The target was an SH3 domain-containing protein from Bacteroidota, and the sequence used may represent just one domain of it. The binder was a nanobody of 112 residues.

Target sequence: MKTLTTILTLLILIGCSNHKSETSSTENRTELIPEPEQDTQEALDEPQVDQNTNKNEKCNCKGIVDWEQDVKVPVYNKPNGQLIDTVSHDIEGEDFLTFNLFDSEEDYFKVEIRRAISGQAKSGWIKKDDYLGTYASNYSDSDTLFLYSNPDKSSAPTDTITKYYTELYQILDCKSNWVKVRMEKGNKEYQGWMEPGMQCPSPYTTCN

Starting nanobody: EVQLVESGGGLVQAGGSLRLSCVASGIIIDDDFMAWYRQPPGNERDWVATIVRSSTKYADSVKGRFTVSRDNAKNTLYLQMNSLEPEDTATYYCWDKEYDIWGQGTLVTVSS

This is the structural model for those sequences.
């Protein structure tokens, strides 16, 4: 059973900075930044990347590898294919693995995975496991986190979580910007589709 | 011993209103995850509305016309149905997820 790690307690402080993406910092975008891109002429927060770029891809979501586990994540060239890399956290540097999620097969995710601060991204397939997930965005006890039967807010809720929990929600599947998740607390298991606005795929903030 | 009993169904003209009741006995429904479902003739059961604590969610087809509510003192779940349409014709069921029990249903027929 994992104890609250005293060394990481400060990371979870509510001191959510004014820059939500501060720690995710410029690293992730370095491979794209060099060009005097026409900056944000109209790509203003429009997820244009996931709309048109990959009609073959099932989703455009984000996830994390559980920062409390010292895991080695094998990366494959295809599902059940050849190992092309093995990636891990830099625990001493508090530089934890994050990934972009583009497709979900039965046992594998298609990802672009990297250490959040320093890492060069690696593209490939990783096997699904309970250390791959997202946290929930912070919400008050007067609110409720709904999980849905389909990746659609008009679908029937399957579960609700009325208390905010800091546990990782394991990602089981993805579609569009939605992730299907599972989380156990006590004797209860919660499962369903989590909407994009409630996803917090970061070990550094509780999101808004 | 434990049961949910729906009532309030009937025949109503399009544009009309009905209020369904779901009275629970043998359990206390306070705060429970409860829902209304409906089964149109010859079709599968469709989700209508959910309430848990005071939070509510609605299927798009009924949003703005139907309201789910709960009276804890009467141990009763309600469905207020306004601006009824012929497509709302169905047998309506209440469900309590915590006990996984269903009522026997109440028929609503909306005539045009």
């Amino acid at each position: 059973m994992k104890t609250l790690t005293t060394i990481l307690t400060l990371l979870i402080l509510i001191g959510c900075s004014n820059h939500k993406s501060e720690t995710s910092s410029t690293e992730n975008r370095t491979e794209l930044i060099p060009e005097p891109e026409q900056d944000t002429q109209e790509a203003l927060d429009e997820p244009q990347v996931d709309q048109n770029t990959n009609k073959n891809e099932k989703c455009n979501c984000k996830g994390i590898v559980d920062w409390e586990q010292d895991v080695k994540v094998p990366v494959y060239n295809k599902p059940n294919g050849q190992l092309i890399d093995t990636v891990s956290h830099d625990i001493e540097g508090e530089d934890f693995l994050t990934f972009n999620l583009f497709d979900s097969e039965e046992d594998y995710f298609k990802v672009e995975i990297r250490r959040a601060i320093s890492g060069q991204a690696k593209s490939g397939w990783i096997k699904k496991d309970d250390y791959l997930g997202t946290y929930a965005s912070n919400y008050s006890d007067s609110d409720t986190l709904f999980l849905y039967s389909n990746p659609d807010k008009s679908s029937a809720p399957t579960d609700t979580i009325t208390k905010y929990y800091t546990e990782l929600y394991q990602i089981l599947d993805c579609k569009s910007n939605w992730v299907k998740v599972r989380m156990e607390k006590g004797n209860k298991e919660y499962q369903g589709w989590m909407e994009p606005g409630m996803q917090c795929p970061s070990p550094y903030t509780t999101c808004n | 011993e434990v049961q949910l009993v729906e009532s309030g169904g009937g025949l109503v003209q399009a544009g009309g209103s009905l209020r369904l009741s779901c009275v629970a006995s043998g359990i206390i429904i306070d705060d429970d995850f409860m829902a209304w479902y409906r089964q149109p003739p010859g079709n599968e059961r469709d989700w209508v509305a959910t309430i848990v604590r005071s939070s509510t969610k609605y299927a798009d087809s009924v949003k703005g016309r139907f309201t789910v509510s709960r009276d804890n003192a009467k141990n009763t779940l309600y469905l207020q149905m306004n601006s009824l349409e012929p497509e709302d014709t169905a047998t309506y069921y209440c469900w309590d997820k915590e006990y996984d029990i269903w009522g026997q249903g109440t028929l609503v027929t909306v005539s045009s």

Residues are numbered sequentially along each chain, without an antibody numbering scheme. The site lay mainly between target Asp141 and Thr162. Its strands presented the aromatic rings of Phe146 and Tyr148 and the polar run of Thr158, Asp159 and Thr160. Its loops supplied an acidic, hydroxyl-rich stretch from Asp141 to Thr144, a segment from Ser154 to Pro157, and Thr162.

The starting nanobody met this surface largely through CDR2. In addition, its CDR1 residue Phe33 covered target Pro157 through Thr160, its framework Trp47 rested against target Ser155, Ala156 and Pro157, and its CDR3 residue Lys97 formed a salt bridge with target Asp159. Each new design carried one mutation and was compared with the baseline, the best design up to that point. All structures and binding effects described here were computed, and none has been tested by experiment.

The first design, K57M in CDR2, underperformed the starting nanobody in silico. Binder Lys57 had lain against target Phe146 and Pro157 while hydrogen bonding to Tyr148, and with methionine the complex could not be modelled reliably. Methionine resembles the greasy stem of lysine but lacks its charged, hydrogen-donating tip, which suggested that the tip mattered here.

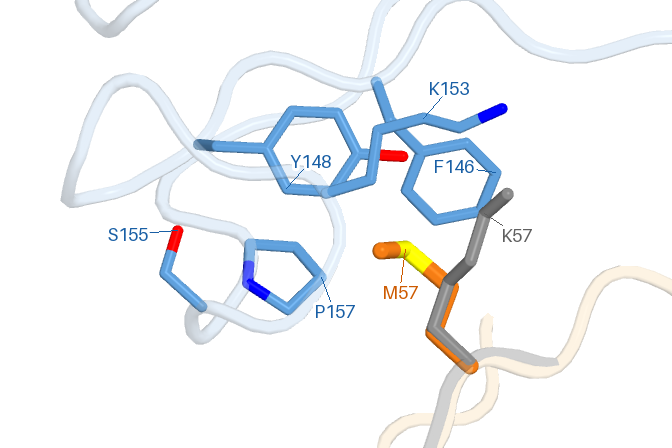
K57M overlaid on the earlier pose near target Phe146, Tyr148, Lys153, Ser155 and Pro157, with the old side chain in gray, the new one in orange and target residues in blue. Dashes in these pictures mark polar contacts in a single prediction; some don't hold up in repeat predictions, and the text doesn't count them.

R53S, also in CDR2, performed about the same as the baseline in silico. Binder Arg53 had donated a hydrogen bond to the backbone of target Asp141 and leaned on Thr162, whereas the short serine kept no consistent contact with the target. The arginine's interactions apparently added little at this stage, and the mutation was not kept.

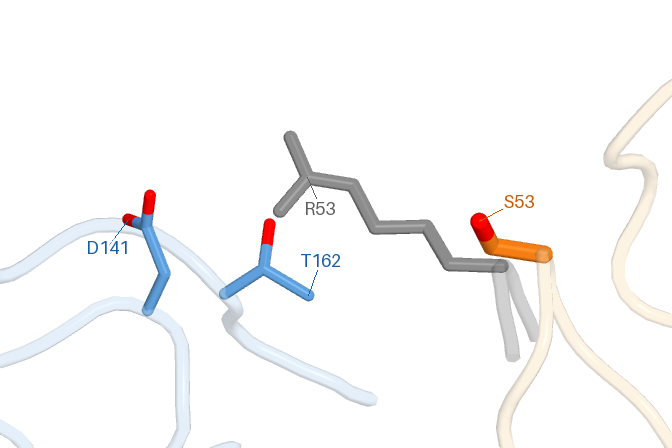
R53S beside target Asp141 and Thr162.

With T50I in CDR2, the nanobody was expected to be a much weaker binder. Its Thr50 had sat against target Pro157, and the isoleucine design had no dependable binding pose. Both side chains branch at the beta carbon, but isoleucine is larger and has no hydroxyl, so crowding against the rigid proline ring or loss of polarity could have been responsible.

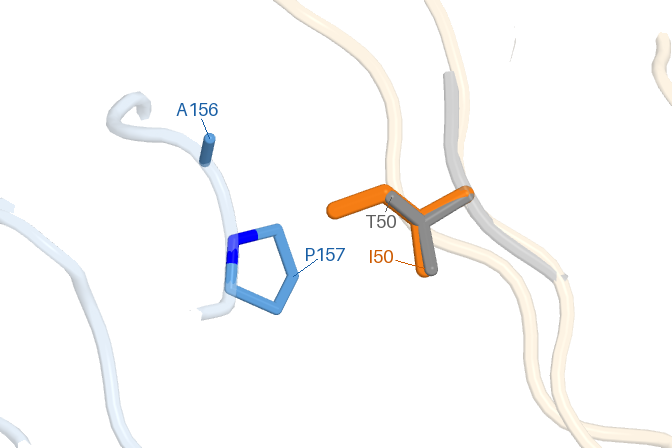
T50I overlaid on the earlier pose, next to target Ala156 and Pro157.

A59S in CDR2 left predicted binding essentially unchanged. Binder Ala59 only grazed target Ser154, and serine did the same. At this edge of the interface the added hydroxyl found no evident use, and alanine stayed.

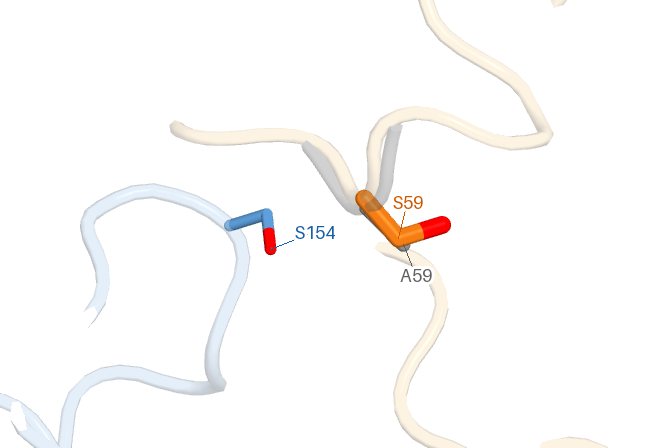
A59S near target Ser154.

The CDR2 mutation V52K underperformed by a wide margin in silico. Binder Val52 had nestled against target Phe146 and Thr160, and the lysine design could not be placed on the target with confidence. An aromatic ring and a threonine methyl group suit a compact hydrophobic partner. Lysine probably brought too much length, along with a charge that is costly to shield from water.

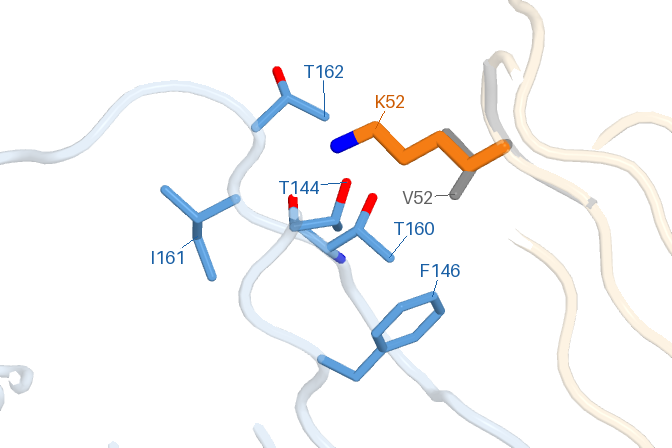
V52K overlaid on the earlier pose among target Thr144, Phe146, Thr160, Ile161 and Thr162.

In CDR1, F33S was expected to give a weaker binder. The ring of binder Phe33 had stretched across target Pro157, Thr158, Asp159 and Thr160, and with serine the pose became uncertain. A small polar side chain presumably could not replace so broad a contact surface.

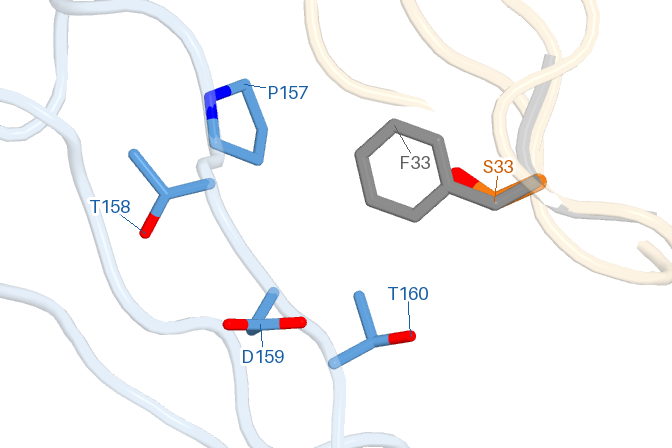
F33S overlaid on the earlier pose beside target Pro157 through Thr160.

F33T, at the same position, heavily underperformed the baseline in silico. Again no trustworthy pose emerged to replace the one in which phenylalanine covered target Pro157 through Thr160. Threonine has a methyl group that serine lacks, but it adds that bulk close to the backbone and gains little reach.

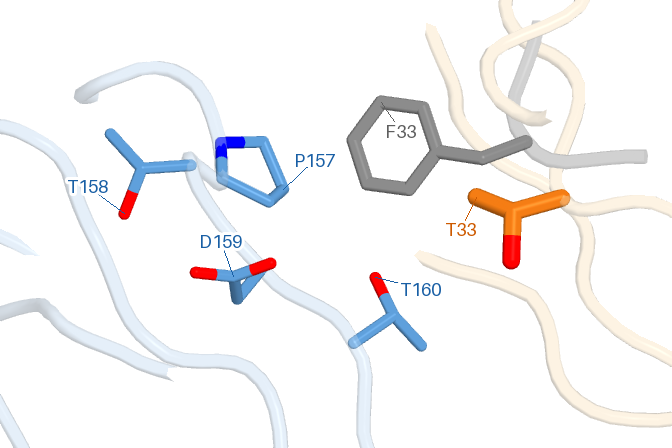
F33T with target Pro157, Thr158, Asp159 and Thr160.

The design carrying F33V was expected to be a far weaker binder, and its placement on the target was also unresolved. Valine has roughly the shape of threonine without the hydroxyl. Hydrophobicity alone therefore seemed insufficient to stand in for the ring that had spanned target Pro157 through Thr160.

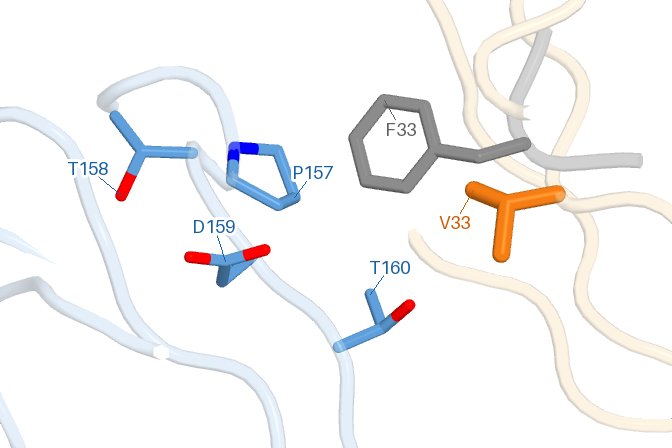
F33V facing target Pro157 through Thr160.

K57R in CDR2 outperformed the starting nanobody in silico and became the baseline. Like lysine, binder Arg57 lay against target Phe146 and Pro157 and hydrogen bonded to Tyr148. Elsewhere, binder Val52 lost its contact with target Phe146, and binder Ser55 lost its hydrogen bond to target Thr144, so the contacts alone did not explain the gain. One possibility was that the flat guanidinium group suited the aromatic surroundings better while preserving the charge and hydrogen donation that methionine had lacked.

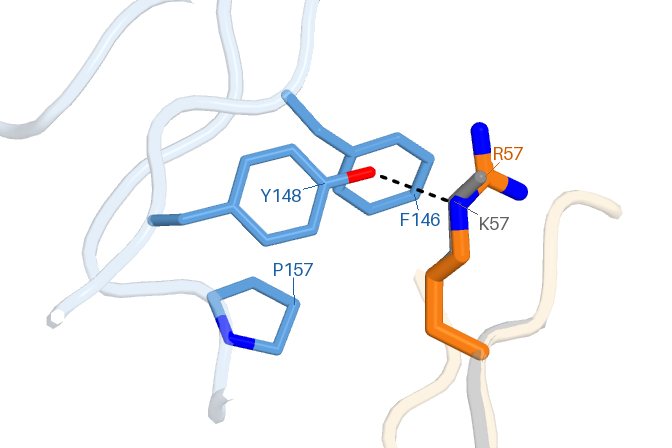
K57R with target Phe146, Tyr148 and Pro157.

On this baseline, F33A in CDR1 underperformed in silico. Where phenylalanine had covered target Pro157 through Thr160, alanine only brushed Thr160, and the nanobody shifted on the target. Binder Val52 now touched target Thr144 and Phe146, and binder Ser55 regained its hydrogen bond to Thr144, but binder Arg57 lost contact with target Pro157. The rearranged CDR2 contacts evidently did not make up for the missing ring.

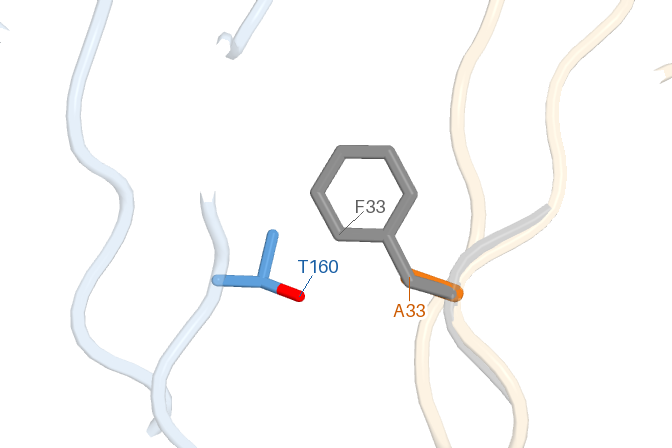
F33A near target Thr160, with the earlier binder overlaid on the new pose.

S55D in CDR2 was expected to make a much stronger binder, and it joined K57R in the baseline. Binder Ser55 had been left touching only target Phe146. Aspartate kept that contact and hydrogen bonded to target Thr144. New hydrogen bonds also appeared from binder Arg53 to target Thr144 and between binder Asp60 and target Ser154. A carboxylate is a good acceptor for a threonine hydroxyl, and it may also have helped to position the neighboring arginine. Nearby target Asp141 and Asp143 might have argued against another acid, but local hydrogen bonding appeared to count for more.

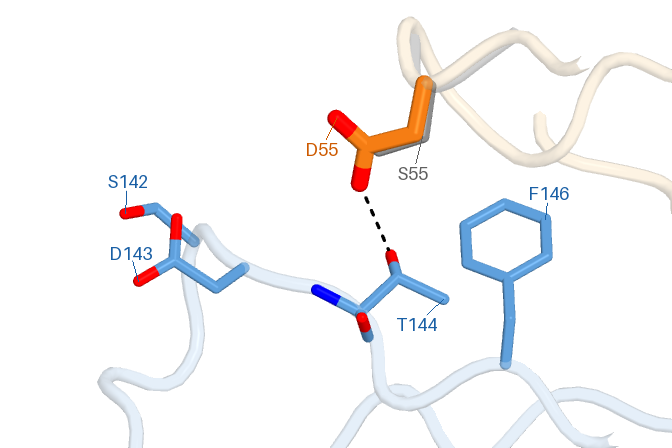
S55D alongside target Ser142, Asp143, Thr144 and Phe146.

R53F in CDR2 fell far short of the updated baseline in silico. By then, binder Arg53 hydrogen bonded to target Thr144 and the backbone of Asp141 and Asp143, while still leaning on Thr162. With phenylalanine, no reliable pose was found. Since serine had been tolerated earlier, the likely explanations were that a bulky nonpolar ring suited this polar loop poorly, that arginine had grown more important after S55D, or both.

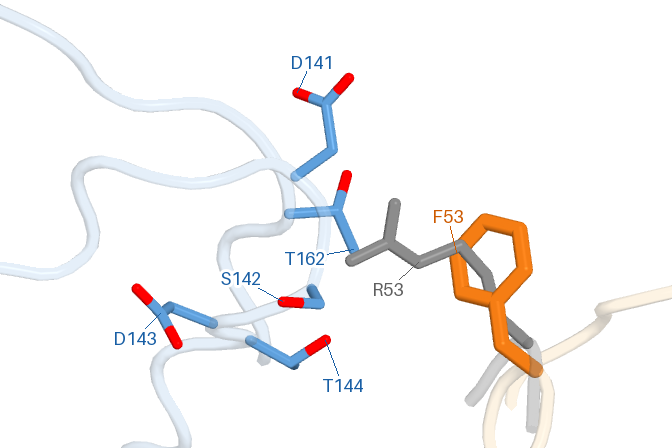
R53F beside target Asp141 through Thr144 and Thr162.

F33V, now combined with Arg57 and Asp55, underperformed the baseline in silico. This time the complex could be modelled, and it showed valine making only slight contact with target Thr160, in place of the ring's coverage from Pro157 to Thr160. Binder Val52 picked up a contact with target Thr144, but that apparently could not compensate for the short reach at position 33.

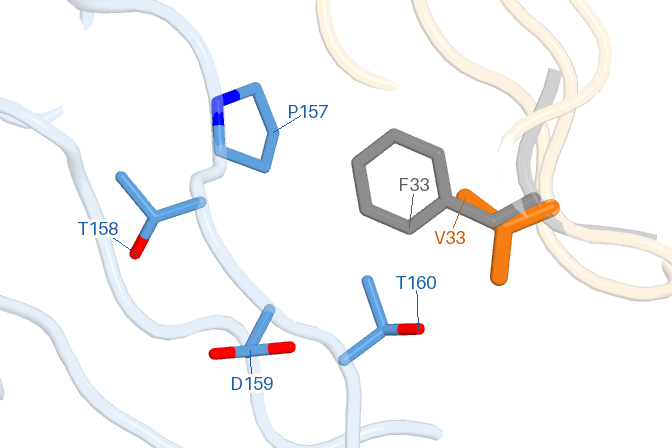
F33V in the nanobody carrying K57R and S55D, with target Pro157 through Thr160.

The CDR2 mutation V52I was expected to yield a weaker binder. Isoleucine retained valine's contacts with target Phe146 and Thr160 and extended to Thr162, so no lost contact accounted for the result. Taken with V52K, it suggested that the space fitted valine closely and that even one extra carbon was unwelcome.

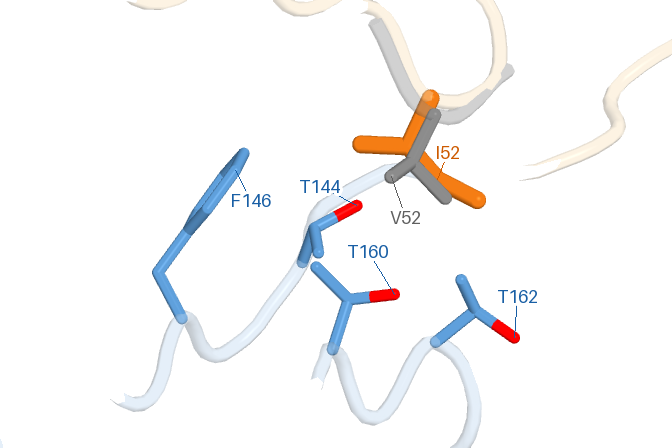
V52I among target Thr144, Phe146, Thr160 and Thr162.

F33M in CDR1 outperformed the baseline in silico and was carried forward with K57R and S55D. Methionine covered target Pro157, Thr158, Asp159 and Thr160, just as phenylalanine had. Binder Glu98 in CDR3 gained a salt bridge with target Lys188, while binder Asp60 lost its hydrogen bond to target Ser154. Position 33 thus seemed to need reach more than aromaticity. Methionine has the length that serine, threonine, valine and alanine lacked, and its flexibility may have let the nanobody settle so that the salt bridge could form.

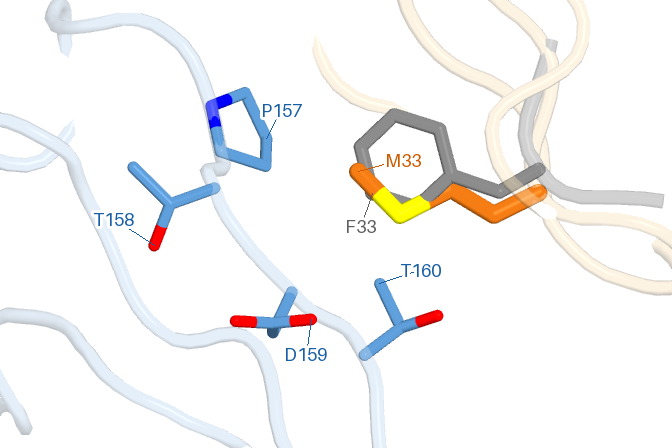
F33M against target Pro157 through Thr160.

With D55Y in CDR2, the design was expected to be a far weaker binder than the baseline. Binder Asp55 had hydrogen bonded to target Thr144 and touched Phe146. Tyrosine lay against target Ser142, Asp143, Thr144 and Phe146 and hydrogen bonded to Asp143 and the backbone of Ser142 and Asp143, but it made no hydrogen bond to Thr144. Broader contact therefore did not ensure better predicted binding. The lost carboxylate, or the cost of fitting a large ring against a polar loop, may have outweighed the new interactions.

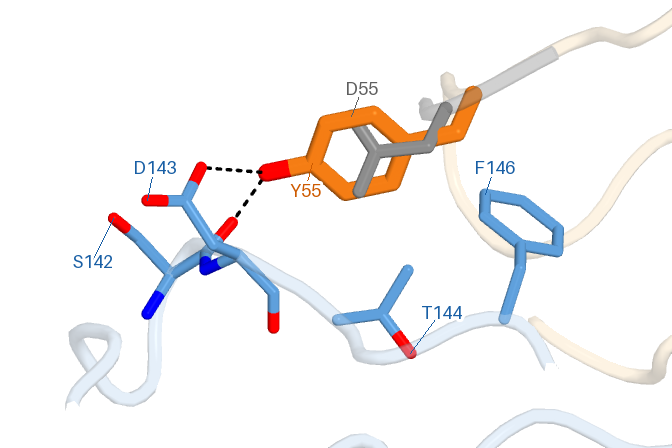
D55Y with target Ser142, Asp143, Thr144 and Phe146.

The best design overall combined F33M, S55D and K57R. It far outperformed the starting nanobody in silico, and its interface was predicted with confidence.

Final nanobody: EVQLVESGGGLVQAGGSLRLSCVASGIIIDDDMMAWYRQPPGNERDWVATIVRSDTRYADSVKGRFTVSRDNAKNTLYLQMNSLEPEDTATYYCWDKEYDIWGQGTLVTVSS

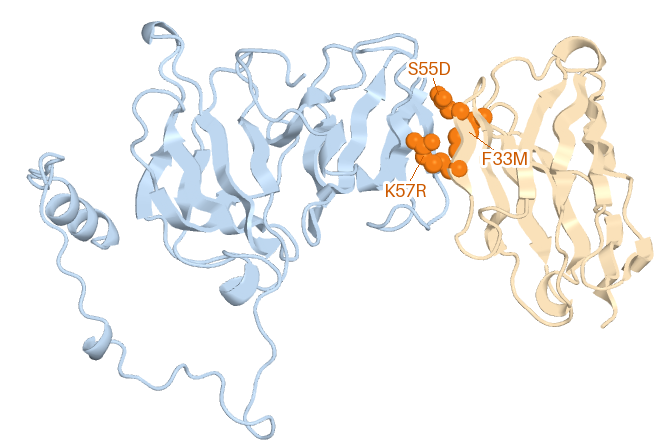
The whole final complex, with the target in pale blue, the binder in pale orange and side chains that differ from the start as orange spheres.

For this target, the predictions favored a long hydrophobic side chain at binder position 33, preferably methionine, to span target Pro157 through Thr160. In CDR2 they favored compact Thr50 against target Pro157 and Val52 against Phe146 and Thr160, a small hydrogen bond acceptor such as Asp55 facing Thr144, and a long, positively charged donor, preferably Arg57, beside Phe146 and Tyr148. Binder Arg53 complemented the polar loop around target Asp141, although serine was tolerated early on, and position 59 was indifferent to the one change tried. Binder Trp47 and the salt bridges from binder Lys97 to target Asp159 and from binder Glu98 to target Lys188 completed the modelled interface, but those residues were never varied. The predictions disfavored short side chains at binder position 33, larger ones at 50 and 52, aromatic rings at 53 and 55, and removal of the charged tip at 57.